# Designing an antibody Fv against ribosomal protein L14E

The target is LSU ribosomal protein L14E from Eubacteriales: MAEYKVGSLVRSLAGHDKDSFFIITEETPEYVYLSDGKLRPVEKPKKKKKKHVQPTHFSEAGLTEAILAGRPTVNEEIRLFIRNWKKEREI

The starting Fv, numbered sequentially along each chain: VH: QVQLVQSGAEVKKPGASVKLSCKASGYESNNYNIHWVRQAPGQSLEWLGWIHMSYDVFQYSQKFQDRVTITRDTSARTSYMELSSLRSGDTAVYFCARTELGPGRVIFEYWGKGTLVTVSS VL: DIQMTQSPDSLAVSLGERATINCKSSQSHLDSGDKKNYLAWYQQKPGQPPKVLIYWASNRASGVPDRFSASGSGTDFTLTISSLQAADVAVYYCHQQYGYTWTFGQGTKVEIK

Co-folded model of the target and the binder:
């Protein structure tokens, strides 16, 4: 299966949030739980089937660690990662 | 139902090491953390560290990082904690605890019954 | 590291009366994005492991009776038992995760007067 690890950046393929970017905060065999650190903070994730998201194949070990540790600053870290990633690619 | 089963009591001499185990049962996923927390007689709880049961991610207390090693065997659903260079102040009940799944992951919802380690000369 | 200080160290309360326990942390860690206080309260009875009562400063954990409530933000937090019962005799700990550490308060022993 495509890589759907915690801390990976994905793009939504469907719904009103199509083309929006999220960080995976939890995965199961069939589903991923998604956060953007603002409208969908880690405590209110969006649940999607893996087939409804596209992996970008970008991730950061520090973000994976922050998510798995439950750090209180994780929403801010997610927001910064997505913003900087988009800026580098002029999105 | 979720249970955390800990290994039996240990008596050690100063300078020795101890390795304790904590086996999780009643949960089908390895997507959780096991924390190790100790309590000396009549004292407060003291956090030692945690390990994720699937990802190779862990963290140790700054106070114990030179003496503690936390490992896991994912297939056995077991975490191990080893404390080296034991001293009398390490006499305590050592608990393992599992964080509740979900955001924050700071809630110790499930606890083992604890393992008494006695360090005496 | 974060220091967690509870007051009082021990407390004797008559059955049916209110018990109040305070917890102060050396650092504030309010997540500005979600406005949550990452503080929890635990109950520990003799010979037993701790049991979570409250998370995020004020949310009761599953199965915790309504007589337990908690409030606070920043550095100052309070646990209240509105009508003490015999089953509430225990040691109570506040606990906070901040950055890379998990810190417990020194505990407050609650007894029947």
């Amino acid at each position: 299966m495509a890589e759907y690890k915690v801390g990976s950046l994905v793009r939504s393929l469907a719904g009103h949030d199509k083309d929006s970017f999220f960080i995976i905060t939890e995965e199961t065999p069939e589903y991923v739980y998604l956060s953007d650190g603002k409208l969908r903070p880690v405590e209110k994730p969006k649940k999607k089937k893996k087939k409804h998201v596209q992996p970008t194949h970008f991730s950061e070990a520090g973000l994976t660690e922050a998510i798995l540790a439950g750090r209180p600053t994780v929403n801010e870290e997610i927001r910064l990662f997505i913003r900087n990633w988009k800026k580098e690619r002029e999105i | 139902q979720v249970q955390l089963v800990q290994s039996g009591a240990e008596v050690k001499k100063p300078g020795a090491s101890v390795k304790l185990s904590c086996k999780a049962s009643g949960y089908e996923s390895n997507n959780y953390n096991i924390h190790w927390v100790r309590q000396a007689p009549g004292q407060s709880l003291e956090w030692l560290g945690w390990i994720h049961m699937s990802y190779d991610v862990f963290q140790y207390s700054q106070k114990f990082q030179d003496r503690v090693t936390i490992t896991r065997d994912t297939s056995a659903r077991t975490s191990y904690m080893e404390l080296s260079s034991l001293r009398s102040g390490d006499t305590a009940v050592y608990f393992c605890a599992r964080t509740e799944l979900g955001p924050g992951r700071v809630i110790f919802e499930y606890w083992g019954k604890g393992t008494l380690v006695t360090v005496s000369s | 590291d974060i220091q967690m200080t509870q007051s009082p160290d021990s407390l004797a309360v008559s059955l049916g009366e209110r018990a109040t326990i305070n917890c102060k942390s050396s650092q504030s860690h309010l997540d500005s994005g979600d406005k949550k206080n990452y503080l929890a309260w635990y109950q520990q009875k003799p010979g037993q492991p701790p049991k979570v009562l409250i998370y995020w400063a004020s949310n009761r954990a599953s199965g915790v009776p309504d007589r337990f409530s908690a409030s606070g933000s920043g550095t100052d937090f309070t646990l209240t038992i509105s009508s003490l019962q015999a089953a509430d005799v225990a040691v109570y700990y506040c606990h906070q995760q901040y950055g890379y550490t998990w810190t417990f308060g020194q505990g407050t022993k609650v007894e029947i007067k």

All structures and binding changes here are computed predictions, not measurements.

## 1. VH Y55->M / VL G33->R

Swapping in VH Y55->M / VL G33->R left a far weaker predicted binder than the template, the best design so far. VH Y55, in CDR-H2, had rested against target K5, V6, T64 and L68 and hydrogen-bonded to the V6 backbone, while VL G33 only grazed target R79. The variant could not be placed reliably. Losing the tyrosine ring and hydroxyl, or bringing arginine near R79, could each have hurt.

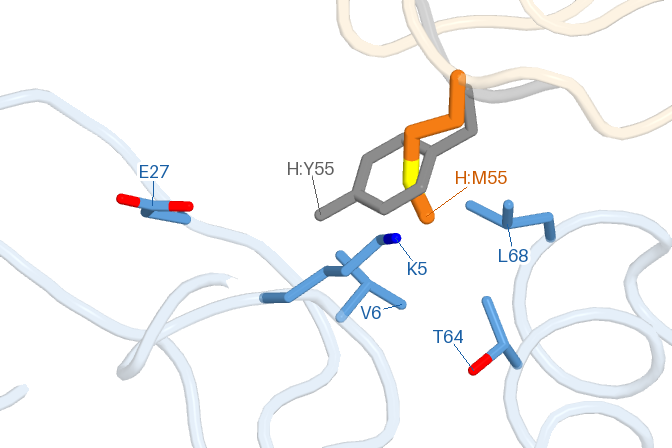
VH Y55->M near target K5, V6, E27, T64 and L68, with the old side chain gray, the new one orange and target residues blue. The close-ups each come from a single predicted structure, whose polar contacts are dashed; the text follows the consensus of the predictions, so the two can differ.

## 2. VH W50->Y

The binder bearing VH W50->Y was predicted to engage the target less tightly than the template. This CDR-H2 tryptophan had covered L68 and A69 on a target helix. The new binding geometry was uncertain, but a smaller, more polar ring may shield that nonpolar patch less well.

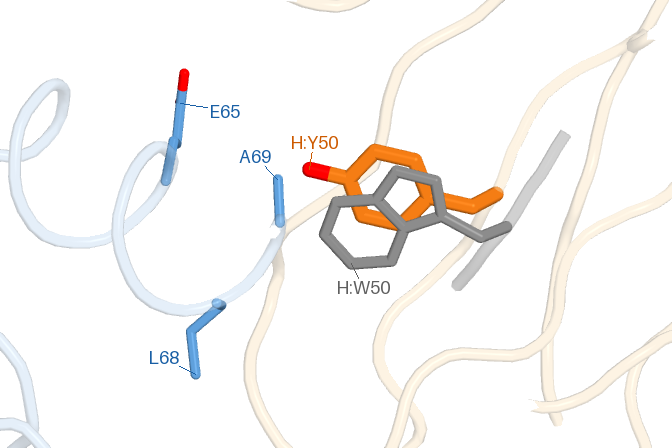
VH W50->Y beside target E65, L68 and A69.

## 3. VH Y55->I / VL D34->E

The VH Y55->I / VL D34->E variant probably bound far worse, according to the model, and had no dependable pose. Branched isoleucine could not supply the tyrosine's hydrogen bond to target V6. In CDR-L1, glutamate kept the negative charge that VL D34 had held close to target E43, so any repulsion may have persisted.

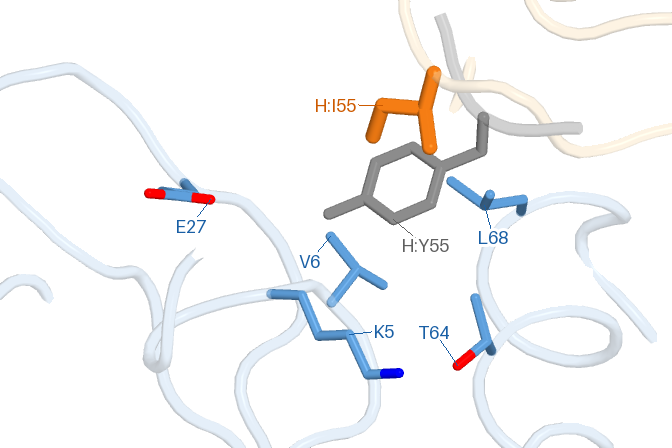
VH Y55->I among target K5, V6, E27, T64 and L68.

## 4. VH R105->N

VH R105->N kept predicted affinity about unchanged. The CDR-H3 arginine had only brushed target T25, E26, I67, L68 and G70, and asparagine retained just a light touch on G70. Length and charge apparently mattered little here. The template stayed as it was.

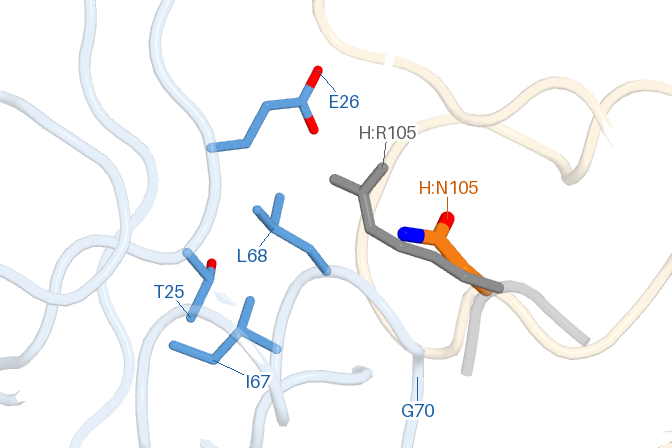
VH R105->N near target T25, E26, I67, L68 and G70.

## 5. VH P103->S

Incorporating VH P103->S sharply reduced predicted affinity. Proline had pressed CDR-H3 against V42 and E43 in a target loop, and the serine variant found no convincing placement. Proline offers a nonpolar ring and restrains the backbone, so both packing and loop shape may have suffered.

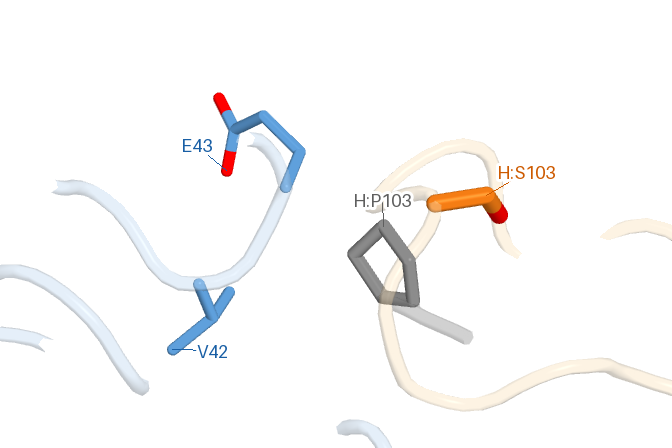
VH P103->S opposite target V42 and E43.

## 6. VH N33->R / VL D34->E

Swapping in VH N33->R / VL D34->E made a much weaker binder in the model, with its position on the target unresolved. VH N33, in CDR-H1, had hydrogen-bonded to the backbone of target L68, and arginine may be too long to reproduce that geometry. The VL swap again left an acid where one had neighbored target E43. Their effects could not be separated.

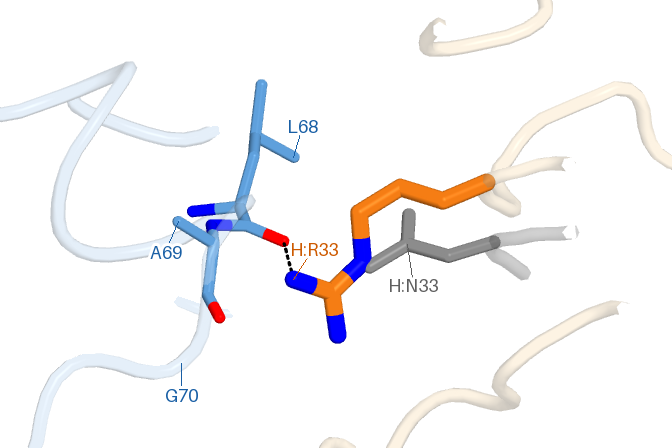
VH N33->R near target L68, A69 and G70.

## 7. VH N33->Y

With VH N33->Y, the binder was expected to hold the target less tightly than the template. No trustworthy pose emerged. Like arginine, tyrosine can donate a hydrogen bond but is much larger than asparagine, suggesting that reaching the target's L68 backbone takes a compact polar group.

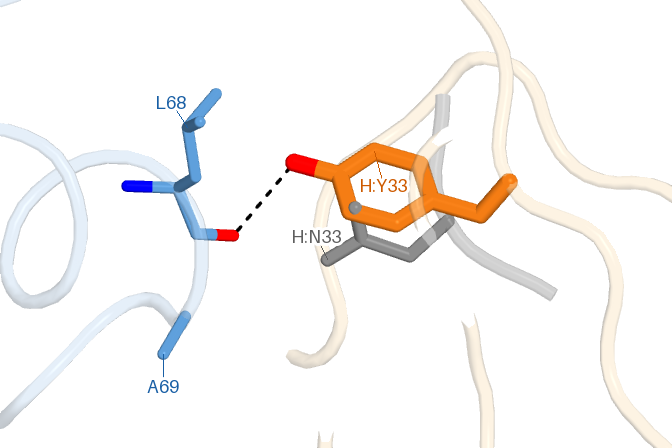
VH N33->Y beside target L68 and A69.

## 8. VH Y55->F / VL Y38->R

The VH Y55->F / VL Y38->R variant was predicted to bind far worse, and its pose was uncertain. Phenylalanine kept the ring but lacked the hydroxyl for bonding to target V6. In CDR-L1, VL Y38 had lain against target P72, and a flexible, charged arginine is plausibly a poorer partner for proline than an aromatic face.

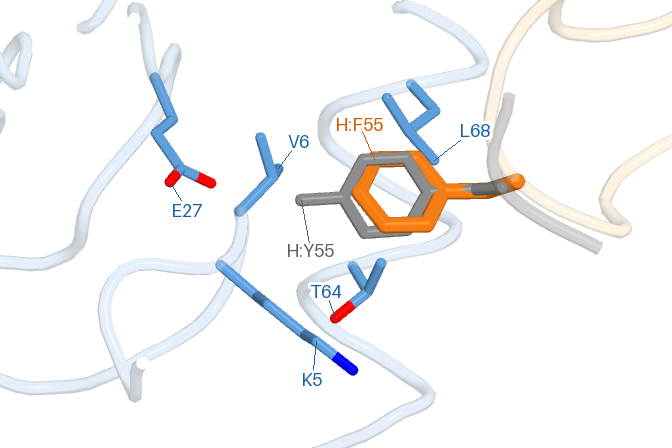
VH Y55->F among target K5, V6, E27, T64 and L68.

## 9. VH Y55->F / VL D31->E

VH Y55->F / VL D31->E lowered computed affinity steeply and left no reliable arrangement of the complex. The VH hydroxyl was missing again, while the longer acid in CDR-L1 may have disturbed the contact VL D31 had made with target P72. Even two conservative swaps could be costly together.

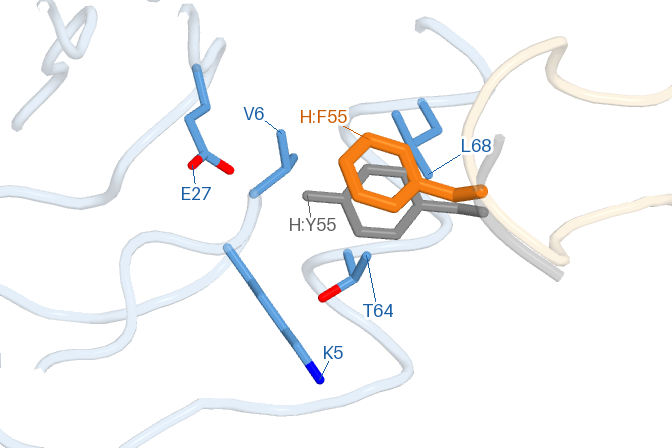
VH Y55->F with target K5, V6, E27, T64 and L68.

## 10. VH Y55->L / VL G99->N

Incorporating VH Y55->L / VL G99->N greatly reduced expected affinity, with no credible pose. Leucine offered neither ring nor hydroxyl to the target's V6 patch. VL G99, in CDR-L3, had only skimmed target R71, though replacing glycine can strain a loop. The repeated losses suggested that VH Y55 mattered, but it was never swapped alone.

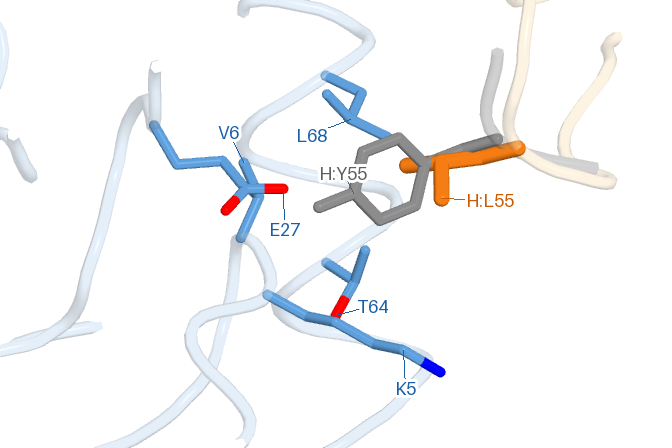
VH Y55->L, laid onto the template's pose, near target K5, V6, E27, T64 and L68.

## 11. VH P103->F / VL Q97->K

Swapping in VH P103->F / VL Q97->K gave a far weaker modelled binder that could not be positioned with confidence. Phenylalanine, like serine, gave up the rigid proline ring that had met target V42 and E43. VL Q97, in CDR-L3, had lightly touched target A69, G70, R71 and P72, so lysine may also have placed a charge awkwardly near R71.

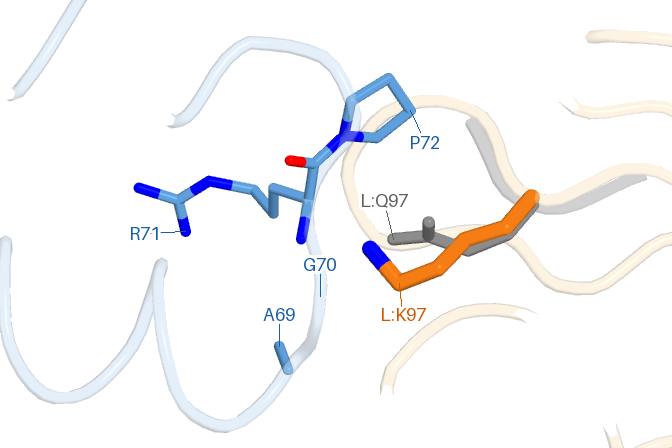
VL Q97->K, laid onto the template's pose, near target A69, G70, R71 and P72.

## 12. VH V57->F / VL G99->R

The binder bearing VH V57->F / VL G99->R engaged the target far less tightly in the prediction, and its placement was unclear. VH V57, in CDR-H2, had fitted against target E65 and L68, where phenylalanine might be too bulky. Arginine removed the VL glycine's freedom and added positive charge near target R71. Either could explain the loss.

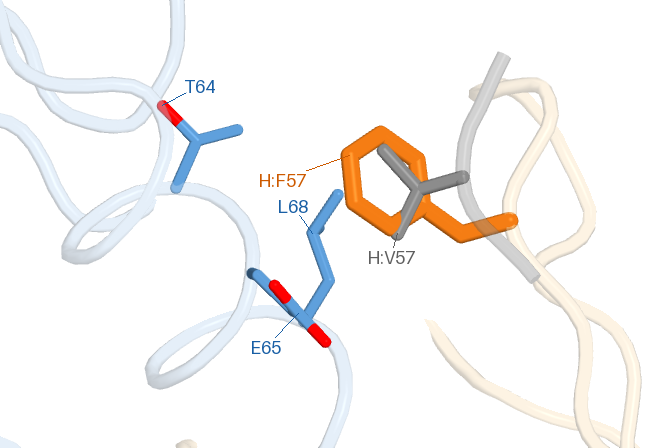
VH V57->F beside target T64, E65 and L68.

## 13. VL Y100->K

The VL Y100->K variant was predicted to bind far better and became the template. The CDR-L3 tyrosine had both leaned on target R71 and hydrogen-bonded to it. Lysine kept the packing, lost the bond and brought a like charge close, so the local contacts did not explain the gain. Elsewhere, VH Y55 acquired a hydrogen bond to target E27, perhaps reflecting a favorable shift of the Fv.

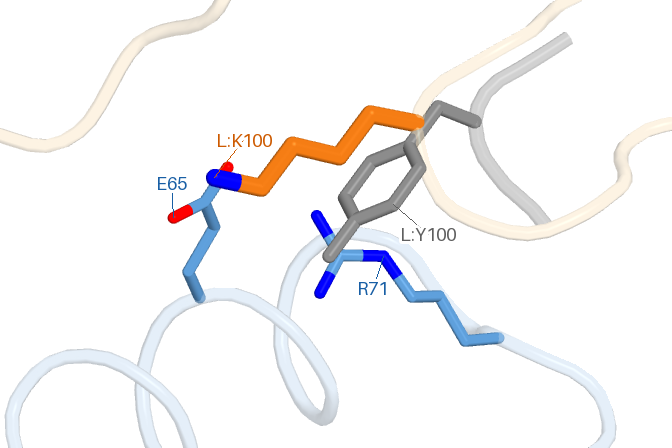
VL Y100->K with target E65 and R71.

## 14. VH V106->L / VL Q97->S

VH V106->L / VL Q97->S raised predicted affinity, and both swaps were carried forward. In CDR-H3, valine had scarcely reached target G70, whereas the longer leucine settled against G70 and P72. VL Q97 had come to rest on target R71 in the template, but serine made no lasting contact.

Nearby, VH N31 gained packing on target E26 and VL Y98 on P72, while VH W50 lost L68 and VL H29 lost P72. Better nonpolar coverage of the target loop may have helped, though neither swap was tried alone.

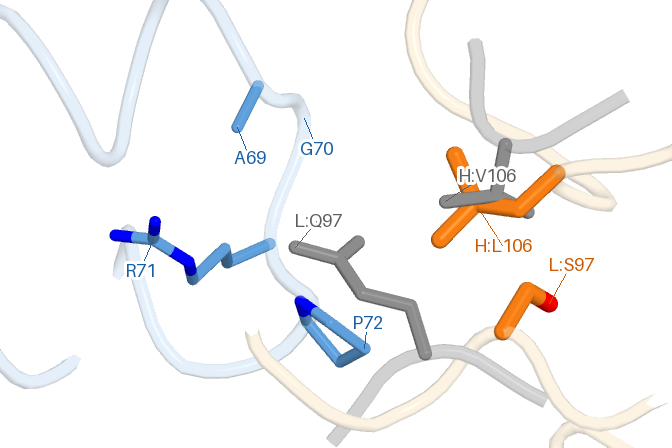
VH V106->L / VL Q97->S around target A69, G70, R71 and P72.

## 15. VH T99->V / VH P103->G

Incorporating VH T99->V / VH P103->G cut predicted affinity sharply, so the template was kept. Neither threonine nor valine at VH 99 touched the target steadily. Glycine only grazed target E43, where proline had packed. VH L101 gained contact with target L68, but VL K100 lost its hold on R71. A loosened CDR-H3 would fit the other losses seen without proline, although VH V99 may have contributed.

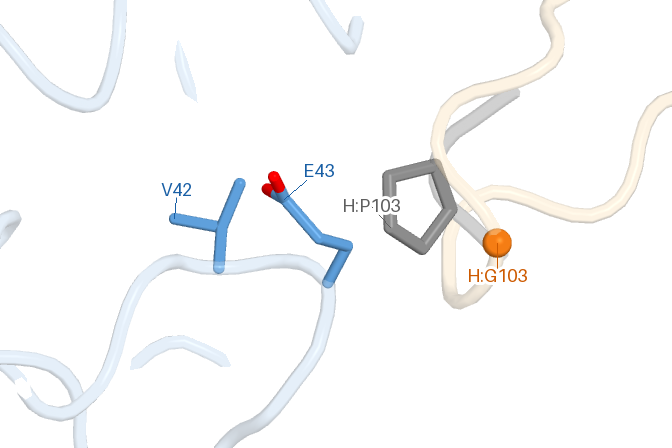
VH P103->G opposite target V42 and E43.

## 16. VH N30->T / VL D31->W

Swapping in VH N30->T / VL D31->W produced a stronger predicted binder, and both swaps were kept. VH 30, in CDR-H1, made no steady target contact before or after. VL D31 had packed only on target P72, whereas tryptophan spread across P72, T73 and E76 and hydrogen-bonded to the P72 backbone. Its broad ring and NH donor offer the likelier explanation, though an indirect effect of VH T30 remained possible.

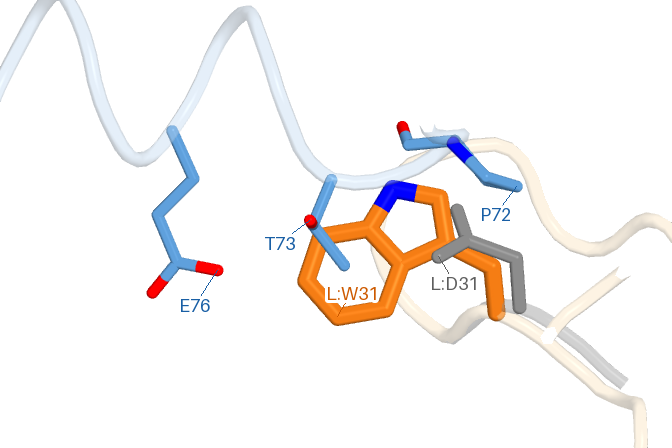
VL D31->W against target P72, T73 and E76.

## The final design and what the target wants

The best design combined VH N30->T / V106->L with VL D31->W / Q97->S / Y100->K. It was predicted to bind far better than the start, through a confidently modelled interface.

Its sequence: VH: QVQLVQSGAEVKKPGASVKLSCKASGYESTNYNIHWVRQAPGQSLEWLGWIHMSYDVFQYSQKFQDRVTITRDTSARTSYMELSSLRSGDTAVYFCARTELGPGRLIFEYWGKGTLVTVSS VL: DIQMTQSPDSLAVSLGERATINCKSSQSHLWSGDKKNYLAWYQQKPGQPPKVLIYWASNRASGVPDRFSASGSGTDFTLTISSLQAADVAVYYCHQSYGKTWTFGQGTKVEIK

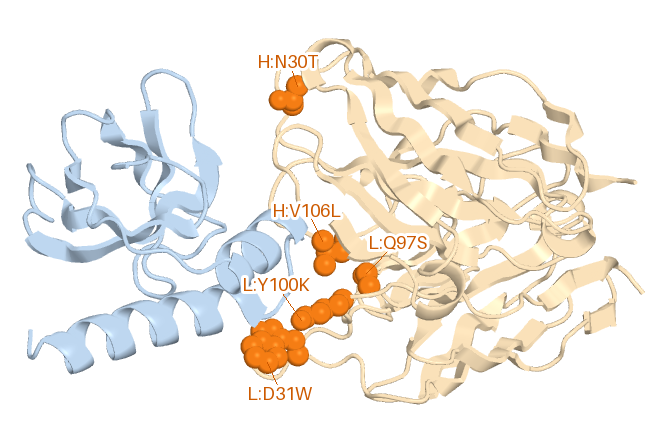
The final complex, with the target pale blue, the binder pale orange and side chains that differ from the start as orange spheres.

The predictions favor close coverage of the target helix around L68 and A69. VH W50, H52 and V57 supplied the packing, and compact VH N33 bonded to the L68 backbone. VH Y55 extended the contact to target K5 and V6 with a ring and a hydrogen bond. At the edges, VH N31 met target E26 and rigid VH P103 met V42 and E43.

On the target's G70 to T73 stretch, the predictions favor nonpolar and aromatic side chains: VH L106 and VL W31, Y38 and Y98 all gathered around P72. Lysine was preferred to tyrosine at VL 100, beside target R71, for reasons that remained unclear.

The same predictions argue against a smaller ring at VH 50, bulk at VH 33 and loss of proline at VH 103. Evidence from paired swaps also cautions against replacing VH Y55, VH V57, VL Y38 or VL G99.